# Designing a minibinder for TnpV

The target is the TnpV protein from Eubacteriales.

Target sequence: MAQNLTYTRCGDYLIPDIQLNHTSDKPLGKYGRMRRAFLVENNPILLDDMILTGTLFPHLWEIDETARRRVKQIMTELLEKNPAPDKVIQQLAWMQHMSSLKSQAEEIVNAELIFG

Starting binder sequence: SLQARALSFGDDYAFFFEDEDTGKMYPYLVDKNDPFDLEEAIAEAAEEAPLSEDEVEDLEDQVKALIQ

All structures and binding effects described here are predicted by computation rather than measured in a laboratory.

## 1. A14I/L29V/N33E

The A14I/L29V/N33E candidate should bind far less tightly than the starting design. Originally, A14 rests on target M95, L29 lies against target M98 and K102, and N33 makes a backbone hydrogen bond with target R33. The candidate cannot be placed reliably, so the cause is unclear. The starting sequence remains the working design.

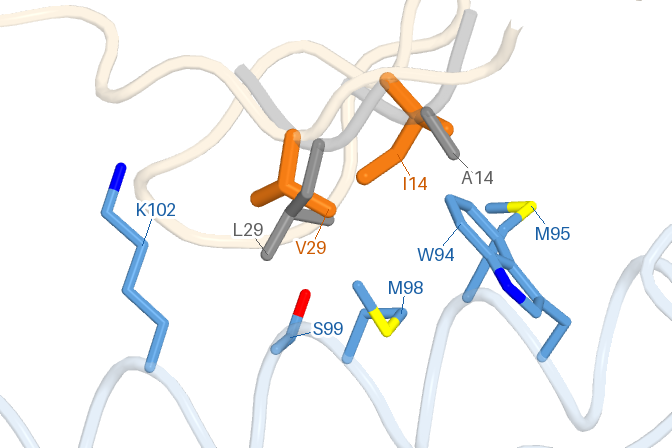
L29V and A14I near target M95, M98 and K102, with old side chains gray, new ones orange and target residues blue. These views use one predicted model apiece and draw its polar contacts as dashes; the text counts only contacts that most of the models share.

## 2. N33W

The predicted consequence of N33W for complex formation is a loss. Tryptophan keeps this loop position's backbone hydrogen bond with target R33 and adds packing against target K30. The contacts do not explain the loss, though the large ring may be awkward to accommodate.

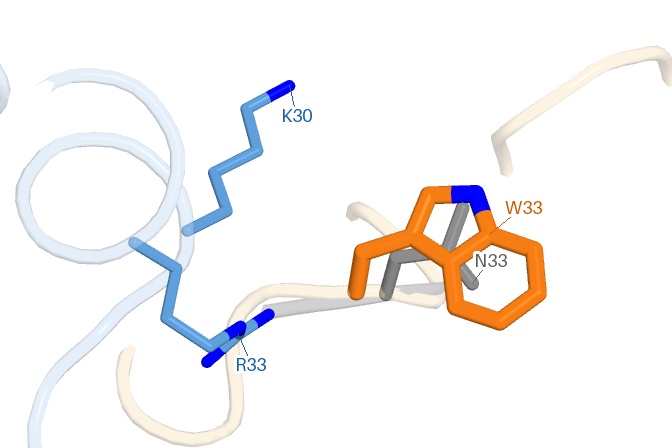
N33W beside target K30 and R33.

## 3. D31E/N33Q/D37Y

Compared with the working design, D31E/N33Q/D37Y shows a large loss of predicted affinity. D31 normally forms a salt bridge with target K30, and D37, on the first helix, pairs with target R68 and K102. Tyrosine cannot supply that negative charge, a plausible cost, but no dependable model of the complex emerges to confirm it.

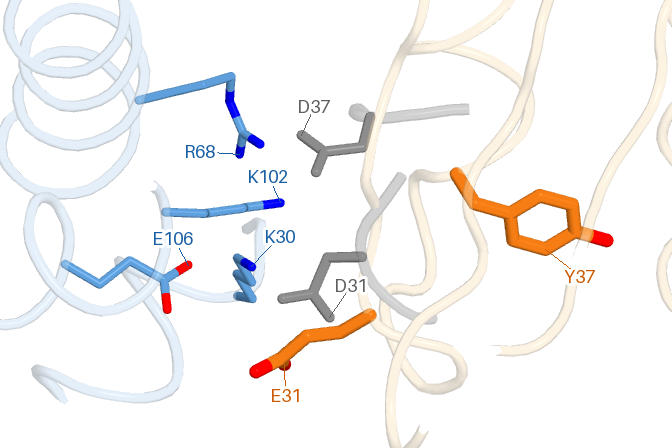
D31E and D37Y with target K30, R68, K102 and E106.

## 4. R5K/D12N/F16L

R5K/D12N/F16L seems, by prediction, to hurt binding badly. K5 loses arginine's hydrogen bond to target Q91, and N12 only grazes target S99, to which aspartate was bonded. On the second strand, L16 retains Q91 but loses phenylalanine's packing on target W94. Binder D37 also parts from target R68. The damage cannot be assigned to one substitution.

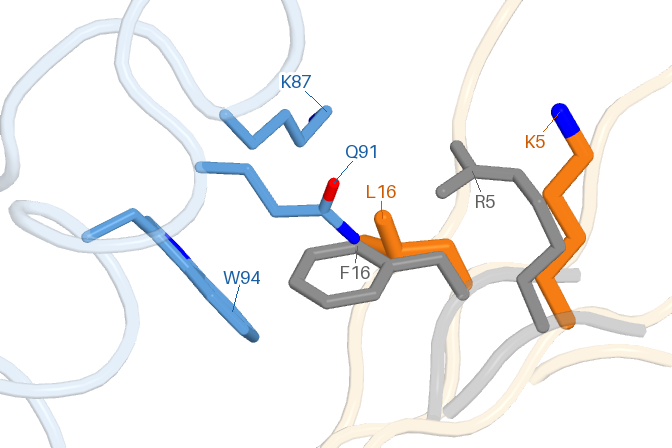
F16L and R5K near target K87, Q91 and W94.

## 5. F9V/F16M/E39V

For F9V/F16M/E39V, the prediction is sharply reduced binding. The substitutions remove the rings that cover target M95 and Q96 (F9) and target Q91 and W94 (F16); E39 has no lasting partner. Lost aromatic packing may matter, but the candidate's placement is too uncertain to say.

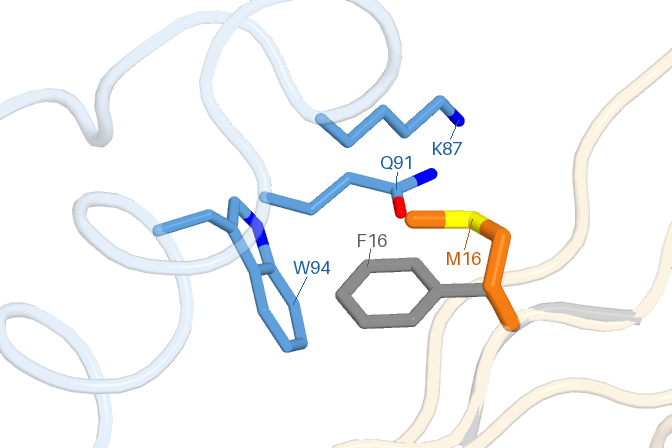
F16M laid onto the earlier pose, with target K87, Q91 and W94.

## 6. N33I

The N33I candidate should bind about as well as the working design, and is not adopted. Like tryptophan, isoleucine touches target K30 and preserves the backbone bond with target R33. Binder F9 and D34 also gain contacts, without benefit. A main-chain interaction can survive a new side chain, which may explain this tolerance.

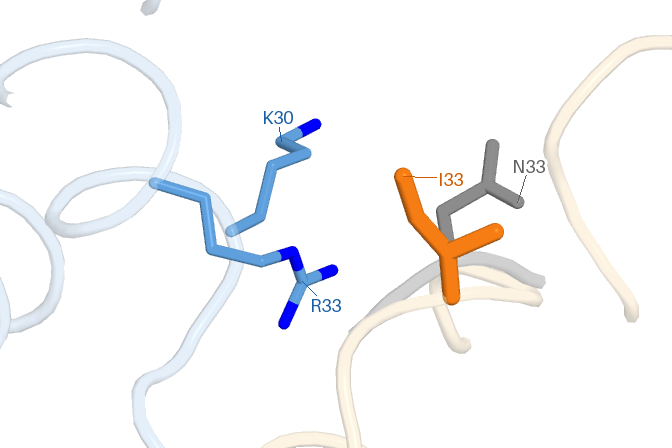
N33I beside target K30 and R33.

## 7. L7E/D31E/D34E

For complex formation, L7E/D31E/D34E brings a large predicted loss. On the first strand, L7 packs against target Q91, L92 and M95, whereas E7 finds no stable contact. E31 adds a salt bridge to target K102, and E34 switches from target R68 to R33. Binder D12 and N33 lose their hydrogen bonds. A charge probably suits the largely nonpolar patch poorly, although L7E is not tested alone.

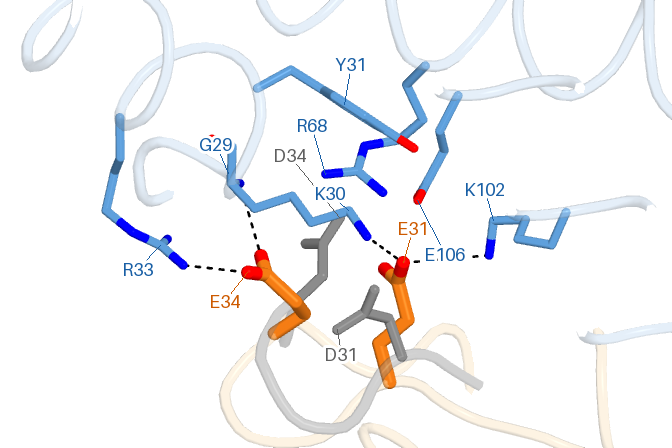
D31E and D34E among target K30, R33, R68 and K102.

## 8. L29R

Relative to the working design, L29R shows essentially no change in predicted affinity, and leucine stays. The binder sits differently, however. Position 29, on the third strand, leaves target M98 and K102 to lie against target P27, L28, G29 and W61 and form salt bridges with target D64 and E65, near the like-charged R68. The tie therefore says little about arginine in the original site.

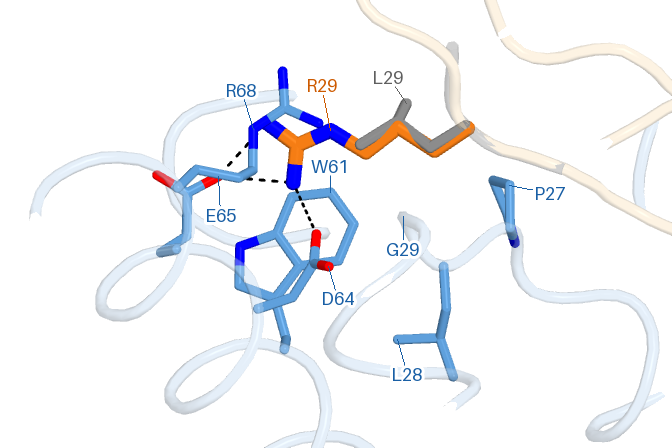
L29R with the old binder laid onto the new pose, near target W61, D64, E65 and R68.

## 9. D31P/D34E/E40R

D31P/D34E/E40R appears in the calculations to harm binding severely. The original acids pair with target K30, R68 and K72, respectively. Proline removes a charge and constrains the strand, while R40 would bring a positive charge toward K72. These explanations remain guesses, since no trustworthy pose is found.

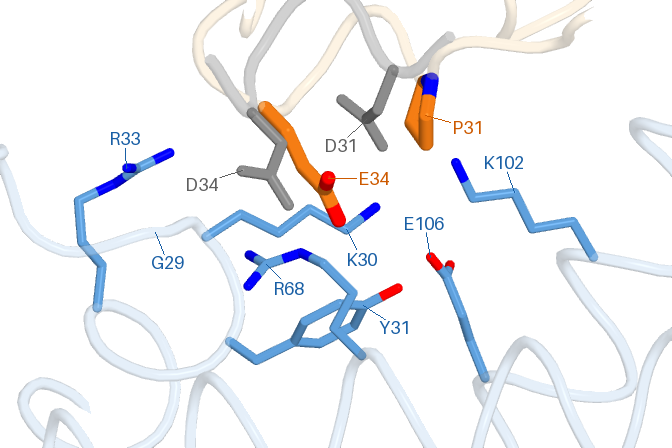
D34E and D31P laid onto the earlier pose, near target K30, R33 and R68.

## 10. R5M/F16I/D34S

The forecast for R5M/F16I/D34S is much weaker binding. The binder shifts, with M5 and I16 contacting target W94 and leaving target Q91, and I16 also reaching target M98. S34 merely brushes the region around target G29, without aspartate's salt bridge to target R68. The new hydrophobic contacts apparently fail to compensate.

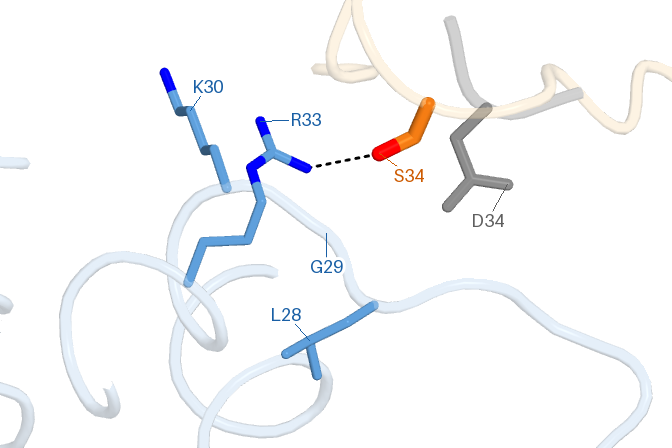
D34S with the old binder laid onto the new pose, near target L28, G29, K30 and R33.

## 11. D31P/F36L/E40V

The D31P/F36L/E40V candidate should bind much more weakly than the working design. It removes the acids facing target K30 and K72, and shrinks the side chain lying against target G29, W61 and R68. Lost charge pairing is a reasonable suspicion, but the modelled complex is too uncertain to interpret.

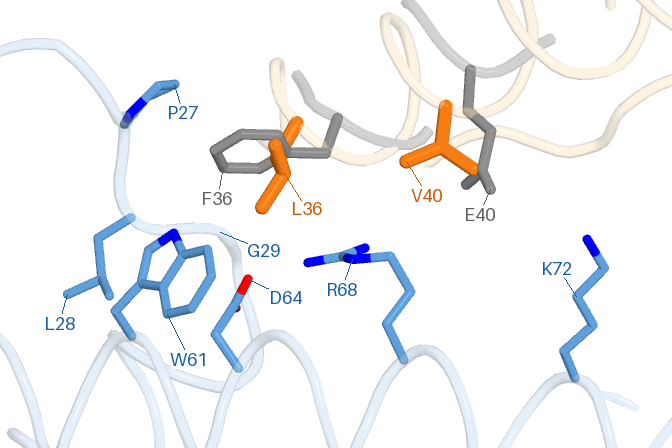
F36L and E40V near target G29, W61, R68 and K72.

## 12. F16Q/P27Y/Y28I

The computed effect of F16Q/P27Y/Y28I on complex formation is a large loss. Q16 hydrogen-bonds to target Q91 but gives up target W94. Y27 extends proline's packing on target K87 and W94 to V88 and Q91, while I28 loses a faint touch on W94. Binder L29 and E48 gain contacts, but R5 and L7 leave Q91 and D12 leaves target S99, suggesting a disturbed fit across the strands.

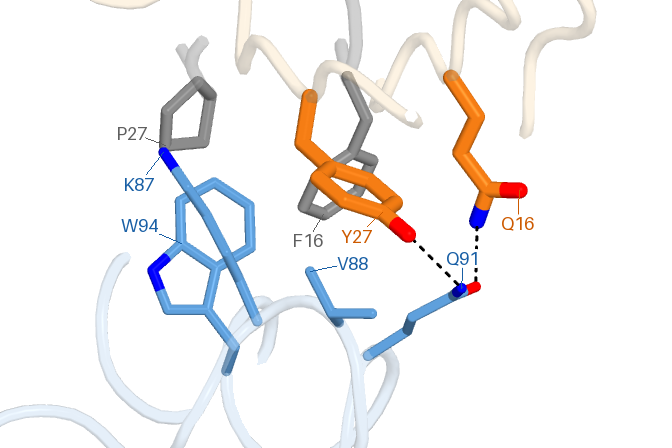
P27Y and F16Q with target K87, V88, Q91 and W94.

## 13. F16Y/D34N/E39F

Against the working design, F16Y/D34N/E39F shows a steep fall in predicted affinity. Y16 keeps the ring's packing and adds a hydrogen bond to the backbone of target Q91; position 39 still has no partner. Neutral N34 loses the salt bridge to target R68, and binder D37 separates from target R68 and K102. Disrupted charge pairing is the likeliest explanation.

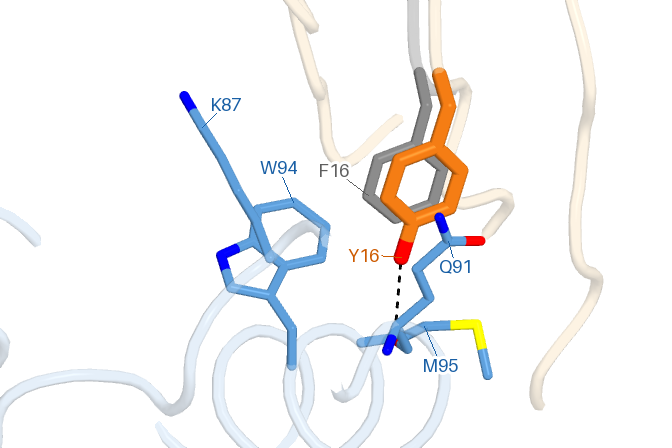
F16Y with target K87, Q91, W94 and M95.

## 14. F36Q

F36Q is predicted to help binding and enters the working design. Near the start of the first helix, glutamine keeps phenylalanine's packing on target W61 and R68, gives up target G29 and hydrogen-bonds to the backbone of target P27. Binder D34 gains a bond to the backbone of target K30, and E40 settles against R68. An amide probably suits this site because it can engage exposed main chain, which a phenyl ring cannot do in the same way.

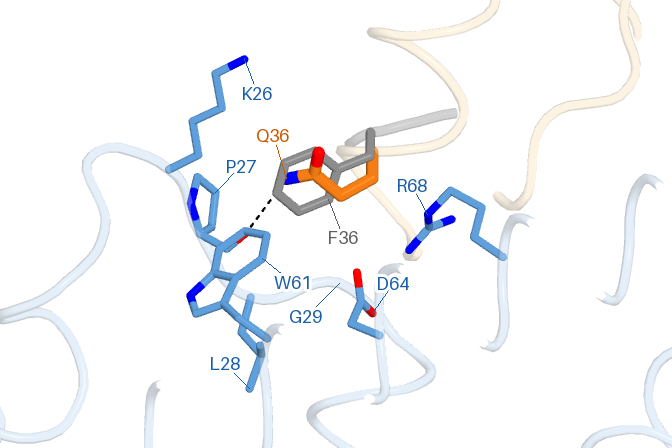
F36Q near target P27, G29, W61 and R68.

## 15. F9G/D12N/M25I

For F9G/D12N/M25I, the prediction is enhanced binding, and all three substitutions are carried forward. Glycine surrenders most of the packing on target M95 and Q96, while N12 retains the hydrogen bond to target S99. On the third strand, I25 keeps the backbone bond with target K87 and adds nonpolar contact with target V88. That contact may contribute, but no substitution is isolated. D12N also appeared in candidate 4, so its presence alone does not decide the outcome.

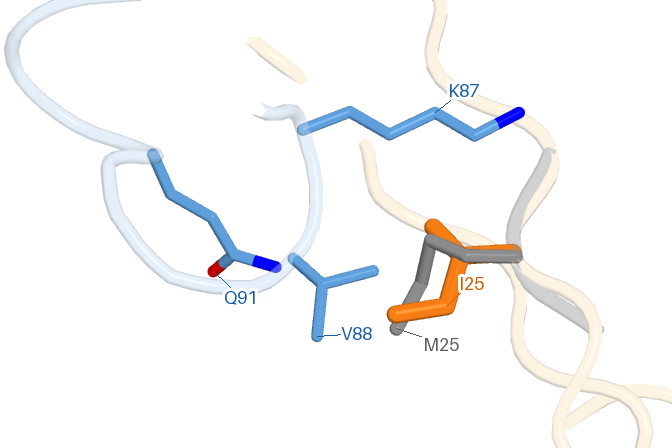
M25I with target K87, V88 and Q91.

## 16. L7T/F16M/D34Q

The L7T/F16M/D34Q candidate should bind far less tightly than the updated working design. T7 hydrogen-bonds to target Q91 and keeps M95 but loses L92. M16 still covers target Q91 and W94 and reaches K87. Q34 trades the salt bridge with target R68 for a hydrogen bond to target D64. Binder D31 and N33 gain contacts, but I25 and Q36 lose their hydrogen bonds, which may outweigh the additions.

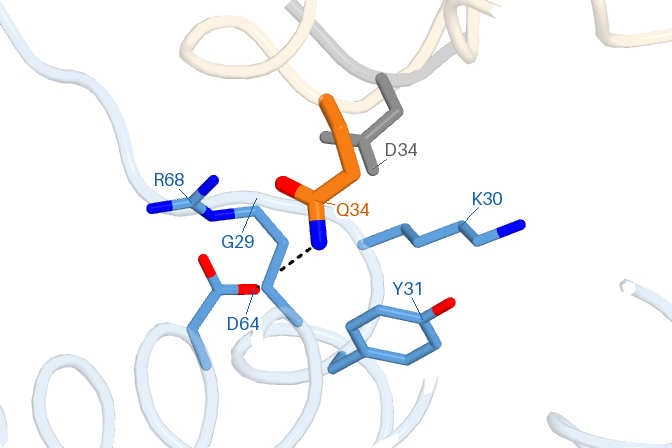
D34Q among target G29, K30, Y31, D64 and R68.

## 17. P27A

P27A makes no appreciable difference to predicted complex formation, and proline is retained. Alanine packs against target K87 and W94 just as proline does, so a small nonpolar side chain seems sufficient here.

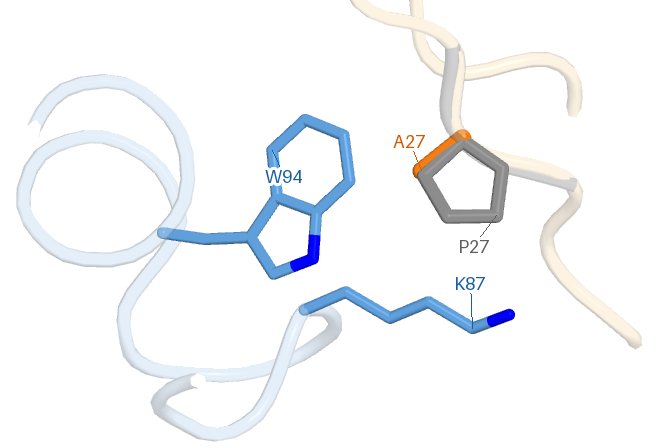
Binder P27A beside target K87 and W94.

## What the predictions favor

The best design carries F9G/D12N/M25I/F36Q. It is predicted to bind far better than the starting design, with a confidently modelled interface.

Final binder sequence: SLQARALSGGDNYAFFFEDEDTGKIYPYLVDKNDPQDLEEAIAEAAEEAPLSEDEVEDLEDQVKALIQ

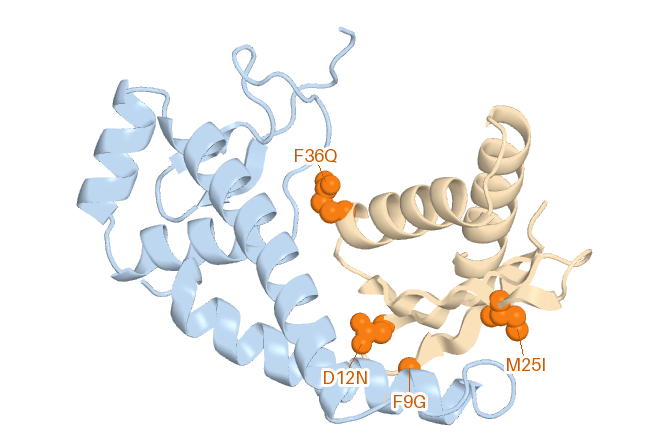
The final complex, with the target pale blue, the binder pale orange and the substituted side chains as orange spheres.

On the binder's strands, the predictions favor nonpolar side chains: L7, A14 and F16 against target Q91, L92, W94 and M95, I25 against target V88, and L29 against target M98 and K102. Position 27 accepts proline or alanine, position 12 offers a polar partner to target S99, and position 9 can do without a ring.

Facing the target's basic residues, they favor acids: binder D31 for K30, D34 and D37 for R68, D37 also for K102, and E40 and E44 for K72. Position 36 prefers glutamine to phenylalanine, apparently because it can both pack and bond to the target's backbone. This is the only improvement traced to a single substitution.

The predictions discourage tryptophan at position 33. They also caution against replacing L7, F16 or the acids at 31, 34, 37 and 40, even conservatively, although those changes were only tried in combinations. Added contacts alone are a poor guide, since several candidates gain them while predicted binding falls.